Redesigning a minibinder for a 4-vinyl reductase domain protein

The target is a 4-vinyl reductase (4VR) domain-containing protein from a Candidatus Helarchaeota archaeon: MLVKVGIMDEKLKDLCSAIYVGLAMTTLEVLREEMGLARAIETGSKTWQRFGTYIAPILEEAYGLTEKNIPNIVEMLNTFLKDVLCFEASITESSDTKGMITVKPCFEWTKFKEKRLPPLCYRLCYPMIESIVKQLNMDINFQPGAQLRQGADRCELVLTK

The starting binder has 63 residues: MLRKPTKAEVERAVEAVRANPGLVTDKERDDLAYIKFLYEEFVDAAAYLSDEMIELIERLLNA

Backbone model:
Amino acid sequence: MLVKVGIMDEKLKDLCSAIYVGLAMTTLEVLREEMGLARAIETGSKTWQRFGTYIAPILEEAYGLTEKNIPNIVEMLNTFLKDVLCFEASITESSDTKGMITVKPCFEWTKFKEKRLPPLCYRLCYPMIESIVKQLNMDINFQPGAQLRQGADRCELVLTK
Amino acid sequence: MLRKPTKAEVERAVEAVRANPGLVTDKERDDLAYIKFLYEEFVDAAAYLSDEMIELIERLLNA
Repeated sequence: MLVKVGIMDEKLKDLCSAIYVGLAMTTLEVLREEMGLARAIETGSKTWQRFGTYIAPILEEAYGLTEKNIPNIVEMLNTFLKDVLCFEASITESSDTKGMITVKPCFEWTKFKEKRLPPLCYRLCYPMIESIVKQLNMDINFQPGAQLRQGADRCELVLTK
Repeated sequence: MLRKPTKAEVERAVEAVRANPGLVTDKERDDLAYIKFLYEEFVDAAAYLSDEMIELIERLLNA
């Protein structure tokens, strides 16, 4: 059995990261031009929240998620973030009552800062992830841990029950 | 070189423009919205300001 899956050289990973973040950035730039920054952020947050609701059952089916407990949801989310959205994500805690995914560094953070756009983790990524988690299991809460906007060197995504 | 504004100073600048919208161009209004957003949401908001943004706040405080 010789299946090589998900191996990606540095250039391909950079391209993958640029696709998601690039679409997000260009969308927000157009929204900012059309409706101003405050409305653009509000609209983006609602859009990413709706996307989380949309993608959750798709992720469930794609990853064959049967038991919707913290370890399984954390594994699915980490794989989605790492292999589909191409963030530097890893699981740093996984138990029946607590899960944590850590992102370090965050490519999105760097790119949005360069463009003078609001860094999007707490306005786009957090609403999306919260929506995914709640669609899969209402009893699991999502909350940020360490936050880049608060001076941390990493982004922590925390699930609790 | 330029002194970074405090949160209170940014709030005063925002209030000055609310009281007199003609103090800023459309670009400056958009910049002020970004500055306000940073100072409301970020611990180290001042690190994101360009010299042009700092000068905008200073001008609004002295208007």

The site combines target residues R32 to I41, a stretch from K113 to R123, and R149 to G151. It is rich in arginine, with nonpolar surface at L37, A38, P118 and P119. All structures and binding effects here are computed rather than measured, and may be mistaken.

Each variant is compared with the baseline, the best design so far. From here on, residues belong to the binder unless marked as the target's.

The starting design has no reliable placement on the target, so loop residue A47 has no assignable contacts. Is A47S likely to harm binding?

Prediction: No, it is likely neutral. Adding a hydroxyl leaves the placement unresolved, and the starting design remains the baseline.

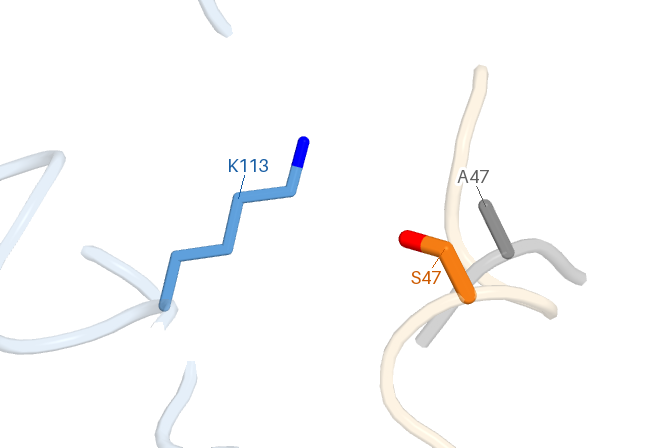
A47S is shown with target K113, with the old side chain gray, the new one orange and the target blue. Throughout, dashed lines are the polar contacts of just the one model drawn; the discussion ignores those that don't recur across predictions.

F42 is another loop residue whose partners are uncertain. Is the F42L variant at least as good as the baseline?

Prediction: Yes, it roughly matches it. Trading the aromatic ring for leucine still gives no dependable binding mode, and F42 stays.

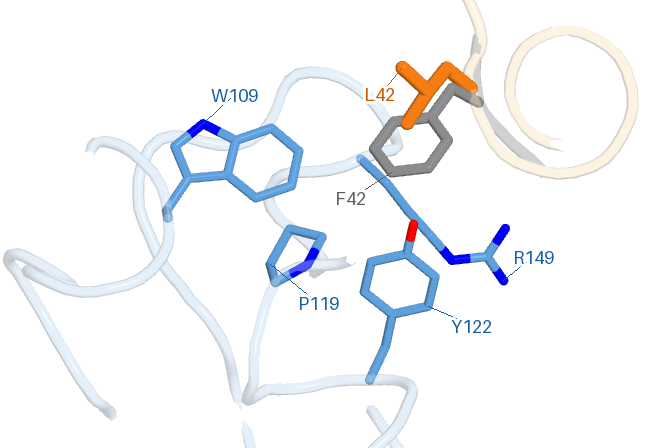
F42L is shown with target W109, P119, Y122 and R149.

E11 lies in helix 1, F37 in helix 2 and L49 in a loop, all without defined partners. What does E11D+F37M+L49V do to binding strength?

Prediction: It increases, and this variant becomes the baseline. The binder now takes a defined position, with M37 against target P118, while D11 and V49 make no consistent contact. Flexible methionine may fit where a rigid ring does not, but the three substitutions are not tested separately.

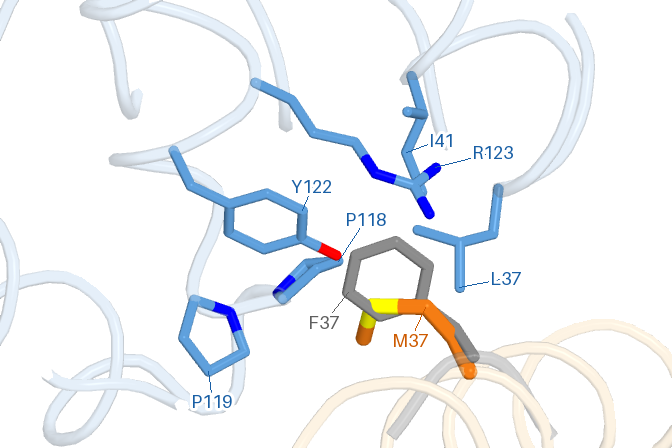
F37M is shown with target L37, I41, P118, P119, Y122 and R123.

In helix 2, D30 forms a salt bridge with target R32 and a hydrogen bond to the backbone of target L37. D31 pairs with target R116, and M37 rests on target P118. How does binding shift, if at all, with D30Y+D31A+M37L?

Prediction: It shifts sharply downward, and the baseline stands. The variant cannot be placed reliably. Removing two acids that face arginines is a plausible cause, though leucine may contribute.

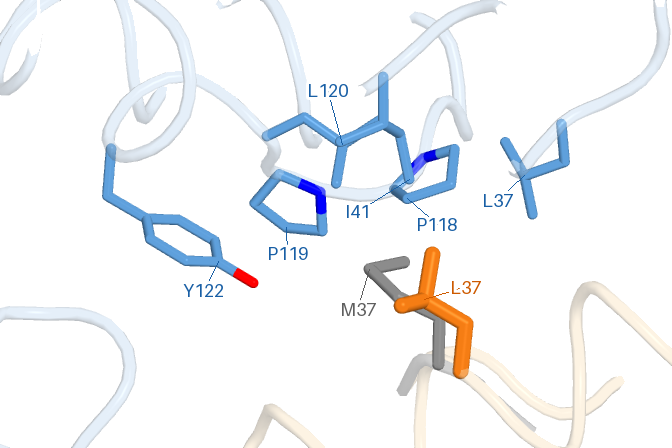
M37L is shown with target L37, I41, P118, P119, L120 and Y122.

M37A alone trims the side chain that touches target P118 to a methyl group. Is that harmful or helpful?

Prediction: Harmful, apparently, so M37 stays. The binding mode becomes uncertain, probably because alanine is too short to cover the nonpolar proline ring.

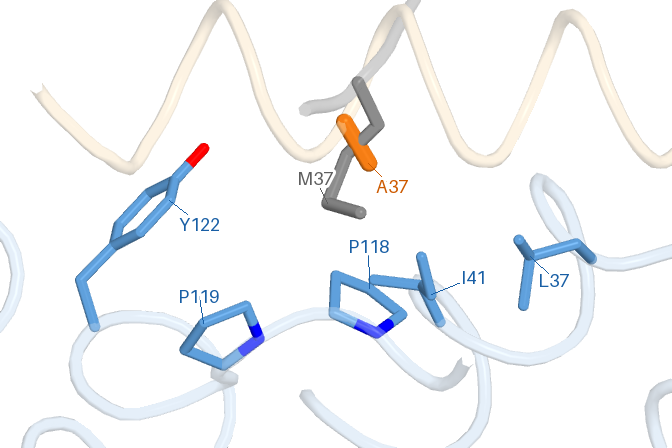
M37A is shown with target L37, I41, P118, P119 and Y122.

D30 and D31 pair with target R32 and R116, while F42 lies against target W109, P119, Y122 and R149. Does D30S+D31E+F42V make the binder bind better?

Prediction: No, it binds worse and is set aside. No clear arrangement emerges. The variant removes one charge, moves another and shrinks a nonpolar side chain, and these effects cannot be separated.

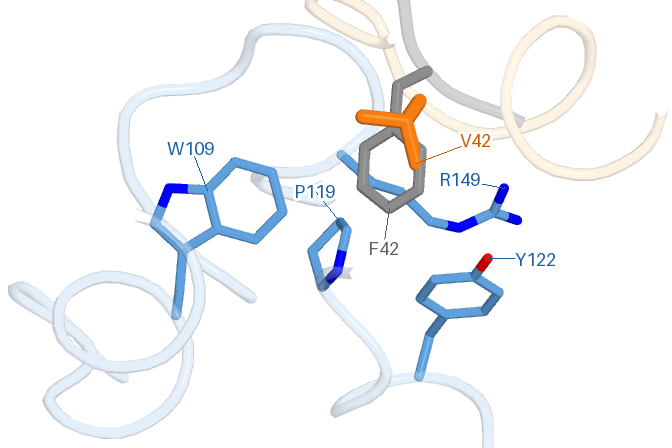
F42V is shown with target W109, P119, Y122 and R149.

A33 in helix 2 sits against target L37, while loop residue S50 and M53 in helix 3 only graze target R116. Is A33L+S50Q+M53K likely to be harmful?

Prediction: Yes, likely harmful, and the baseline is unchanged. The placement becomes unreliable. Leucine may crowd a close contact, or lysine may be repelled by the nearby arginine.

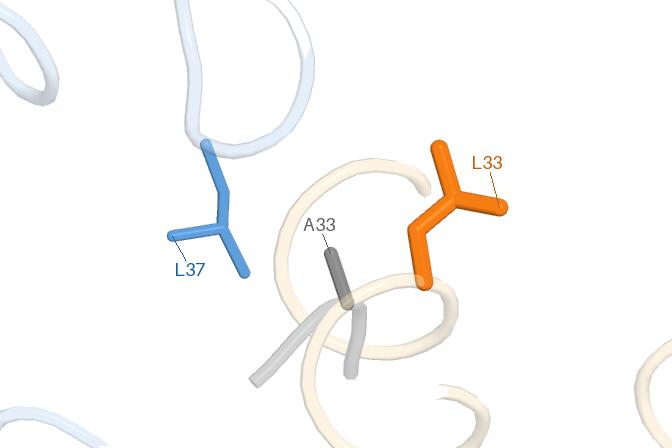
A33L is shown with target L37.

K27 in helix 2 has no regular partner, D30 pairs with target R32, and F42 covers the patch around target P119 and Y122. Does K27I+D30S+F42V clear the bar set by the baseline?

Prediction: Yes, and surpasses it, so all three substitutions carry forward. I27 packs against target E34 and M35. S30 gives up the salt bridge but hydrogen-bonds to the target backbone from M35 through R39, and V42 keeps the old contacts except target W109. Elsewhere, D31 bonds to the backbone of target L37, Y34 gains target A38, and M37 moves from target P118 to R123.

A small hydroxyl seems well suited to this turn of target backbone. Yet D30S+F42V fares worse when accompanied by D31E instead of K27I, so any benefit appears to depend on its neighbours.

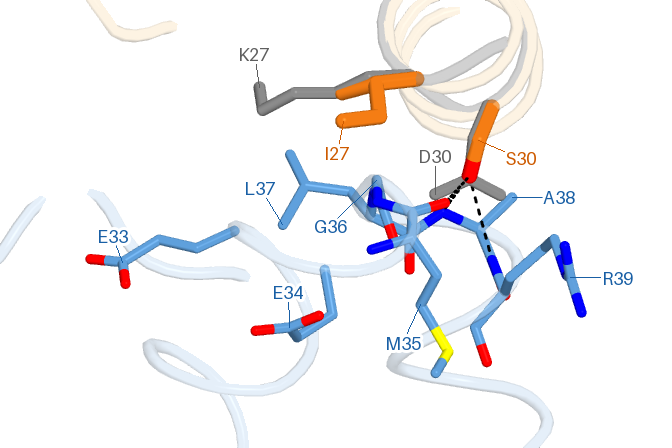
D30S and K27I are shown with target E33 through R39, with the old binder laid onto the new pose.

D11 has no steady partner, and S30 nestles against the target backbone. E41 in helix 2 forms a salt bridge with target R123 and hydrogen bonds with target Y122 and, through its own backbone, R149. What is the impact of D11E+S30N+E41D?

Prediction: Binding strength decreases greatly, and the variant is dropped. It has no trustworthy placement. Asparagine may be too bulky for the turn, and aspartate too short to reach the partners of E41.

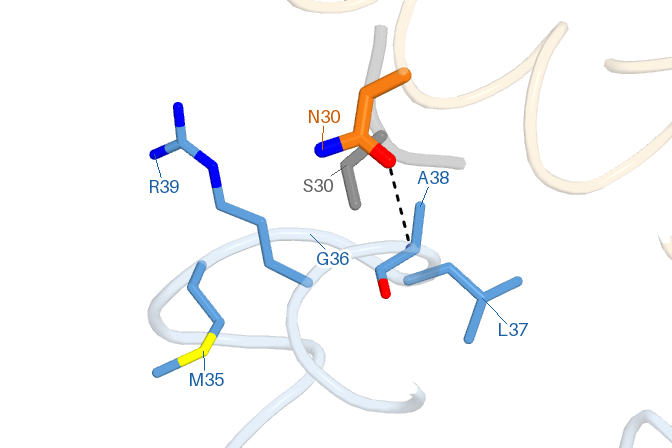
S30N is shown with target M35 through R39.

M1, at the start of the chain, makes no lasting contact. D31 bonds to the backbone of target L37, a residue that M53 just brushes. Which way, if any, does binding move with M1S+D31E+M53H?

Prediction: It moves strongly upward, giving a new baseline. E31 keeps the backbone bond, packs against target L37 and adds a salt bridge to target R32. H53 hydrogen-bonds to the same arginine, while S1 stays free. The longer acid and the histidine plausibly help together, engaging the arginine that D30 used to hold.

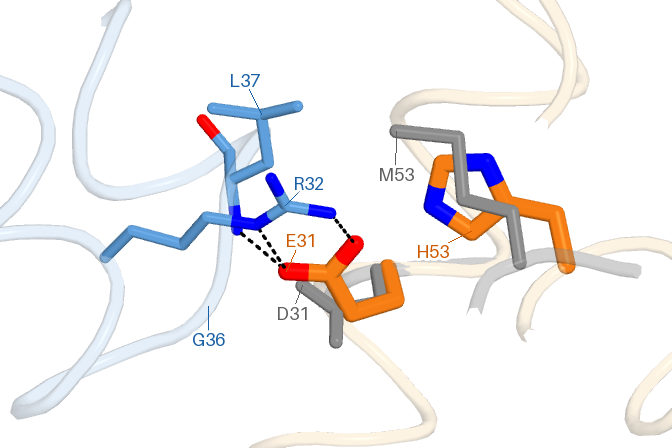
D31E and M53H are shown with target R32, G36 and L37.

I57 in helix 3 has no consistent contact with the target. Is I57V, which removes one carbon, harmful or helpful?

Prediction: Helpful, apparently, and it joins the baseline. V57 has no consistent contact either. V42 picks up packing against target Y122, also seen in an earlier baseline, but the contacts do not clearly explain the gain.

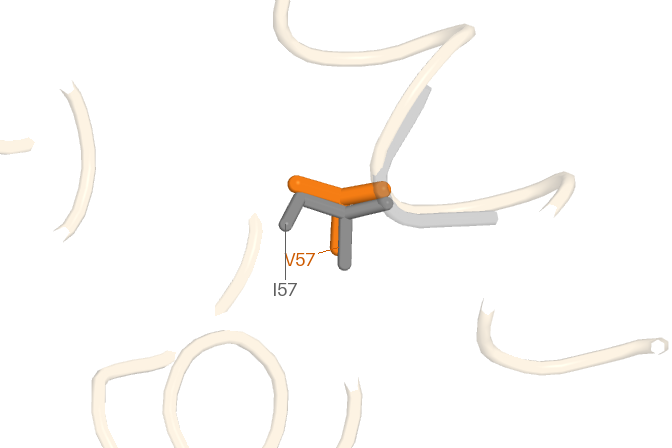
I57V is shown with no target residue close enough to draw.

I27 now lightly touches target E33 through G36, E31 engages target R32 and L37, and A33 grazes target A38. Does I27V+E31D+A33G improve binding?

Prediction: No, it binds much worse, and the baseline holds. The binding mode is unresolved. The shorter acid may lose target R32, and flexible glycine may destabilize helix 2.

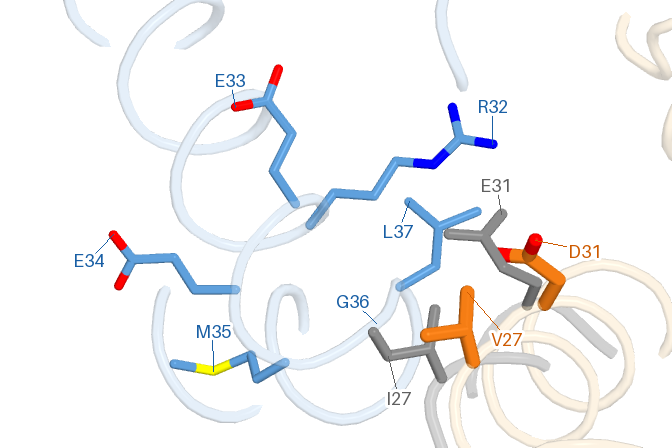
E31D and I27V are shown with target R32 through L37.

Loop residue K4 sits near the like charge of target R116, to which the backbone of V49 hydrogen-bonds. E31 holds target R32 and L37. Is K4E+E31A+V49I likely to hurt binding?

Prediction: Yes, likely severely, so none of it is kept. No dependable complex emerges. Alanine can make neither the salt bridge nor the side-chain hydrogen bond of E31, which may outweigh any relief of repulsion at position 4.

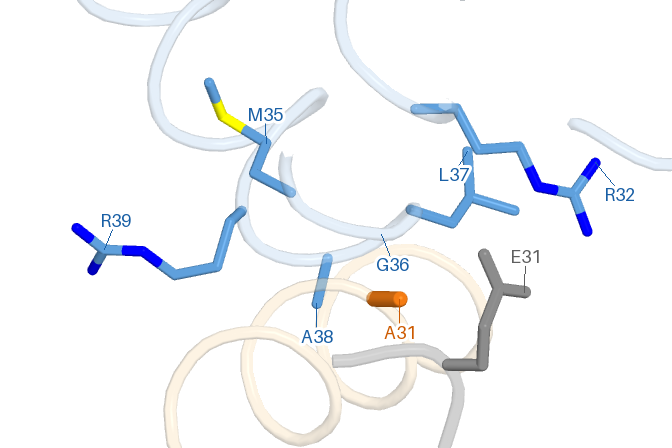
E31A is shown with target R32 and M35 through R39, with the variant laid onto the earlier design's pose.

Y34 in helix 2 packs among target L37, A38, I41, L117 and P119 and bonds to the backbone of target R116. A33 skims target A38, while loop residue V43 touches target Q150 and pairs backbones with target R149. Does A33V+Y34L+V43H at least equal the baseline?

Prediction: No, it falls far short and is discarded. Its position on the target is uncertain. Leucine lacks tyrosine's broad ring and hydroxyl, a likely cost, although the other substitutions may share the blame.

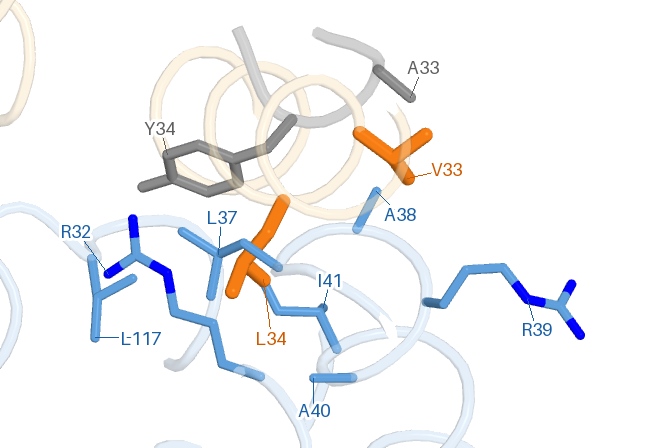
Y34L and A33V are shown with target R32, L37 through I41 and L117, with the variant laid onto the earlier design's pose.

M37 now lies against target P119 and R123. How does M37S affect binding strength?

Prediction: It decreases greatly, and M37 is retained. The binder loses its defined placement. As with alanine, a short side chain probably leaves this surface uncovered.

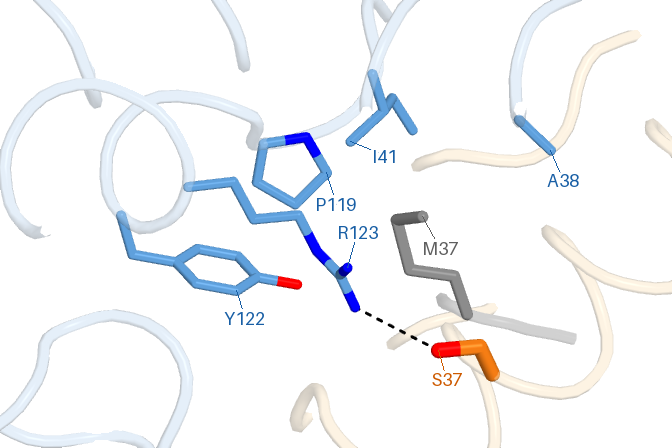
M37S is shown with target A38, I41, P119, Y122 and R123.

S30 bonds to the backbone turn around target G36, V43 meets target R149 and Q150, and loop residue Y48 lies on target K113, R116 and P118. How does binding shift, if at all, with S30L+V43A+Y48F?

Prediction: It shifts far downward, leaving the baseline in place. No reliable arrangement is found. Leucine has no hydroxyl and may be too large for the turn, though its effect is not isolated.

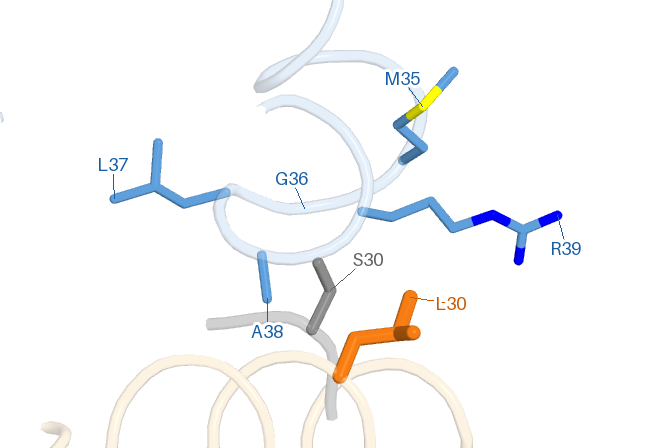
S30L is shown with target M35 through R39.

The best design overall is the baseline reached with I57V, carrying M1S+E11D+K27I+D30S+D31E+F37M+F42V+L49V+M53H+I57V. It has a confidently modelled interface and is predicted to bind far better than the start.

Its sequence is: SLRKPTKAEVDRAVEAVRANPGLVTDIERSELAYIKMLYEEVVDAAAYVSDEHIELVERLLNA

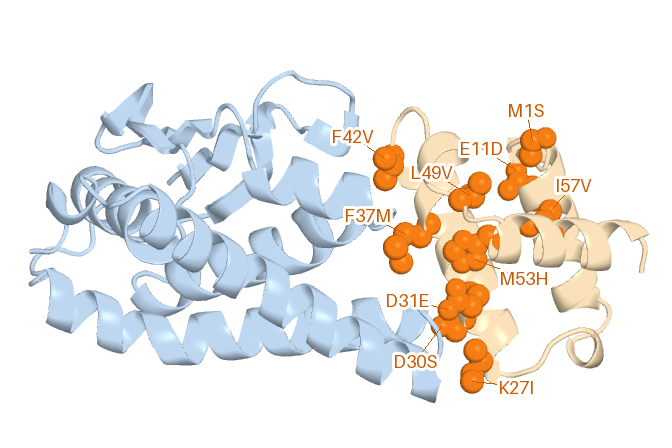
The final complex is shown with the target pale blue, the binder pale orange and the side chains that differ from the start as orange spheres.

The predictions favor an interface carried by helix 2. Near target R32 to R39, they favor a small hydrogen-bonding serine at 30 for the backbone turn, together with a long acid at 31 and histidine at 53 for target R32. Around target P118, P119 and Y122, the modelled packing comes from aromatic Y34 and Y48 and nonpolar M37, L38 and V42. E41 supplies an acid for target R123, and the backbones of V43 and V49 add hydrogen bonds.

Single substitutions support a long side chain such as methionine at 37 and, for unclear reasons, valine at 57. The other preferences rest on combined substitutions or on contacts alone. With that caution, the predictions favor avoiding bulk at 30, shortened acids at 31 and 41, replacements for A33, loss of the ring at 34, and small residues at 37.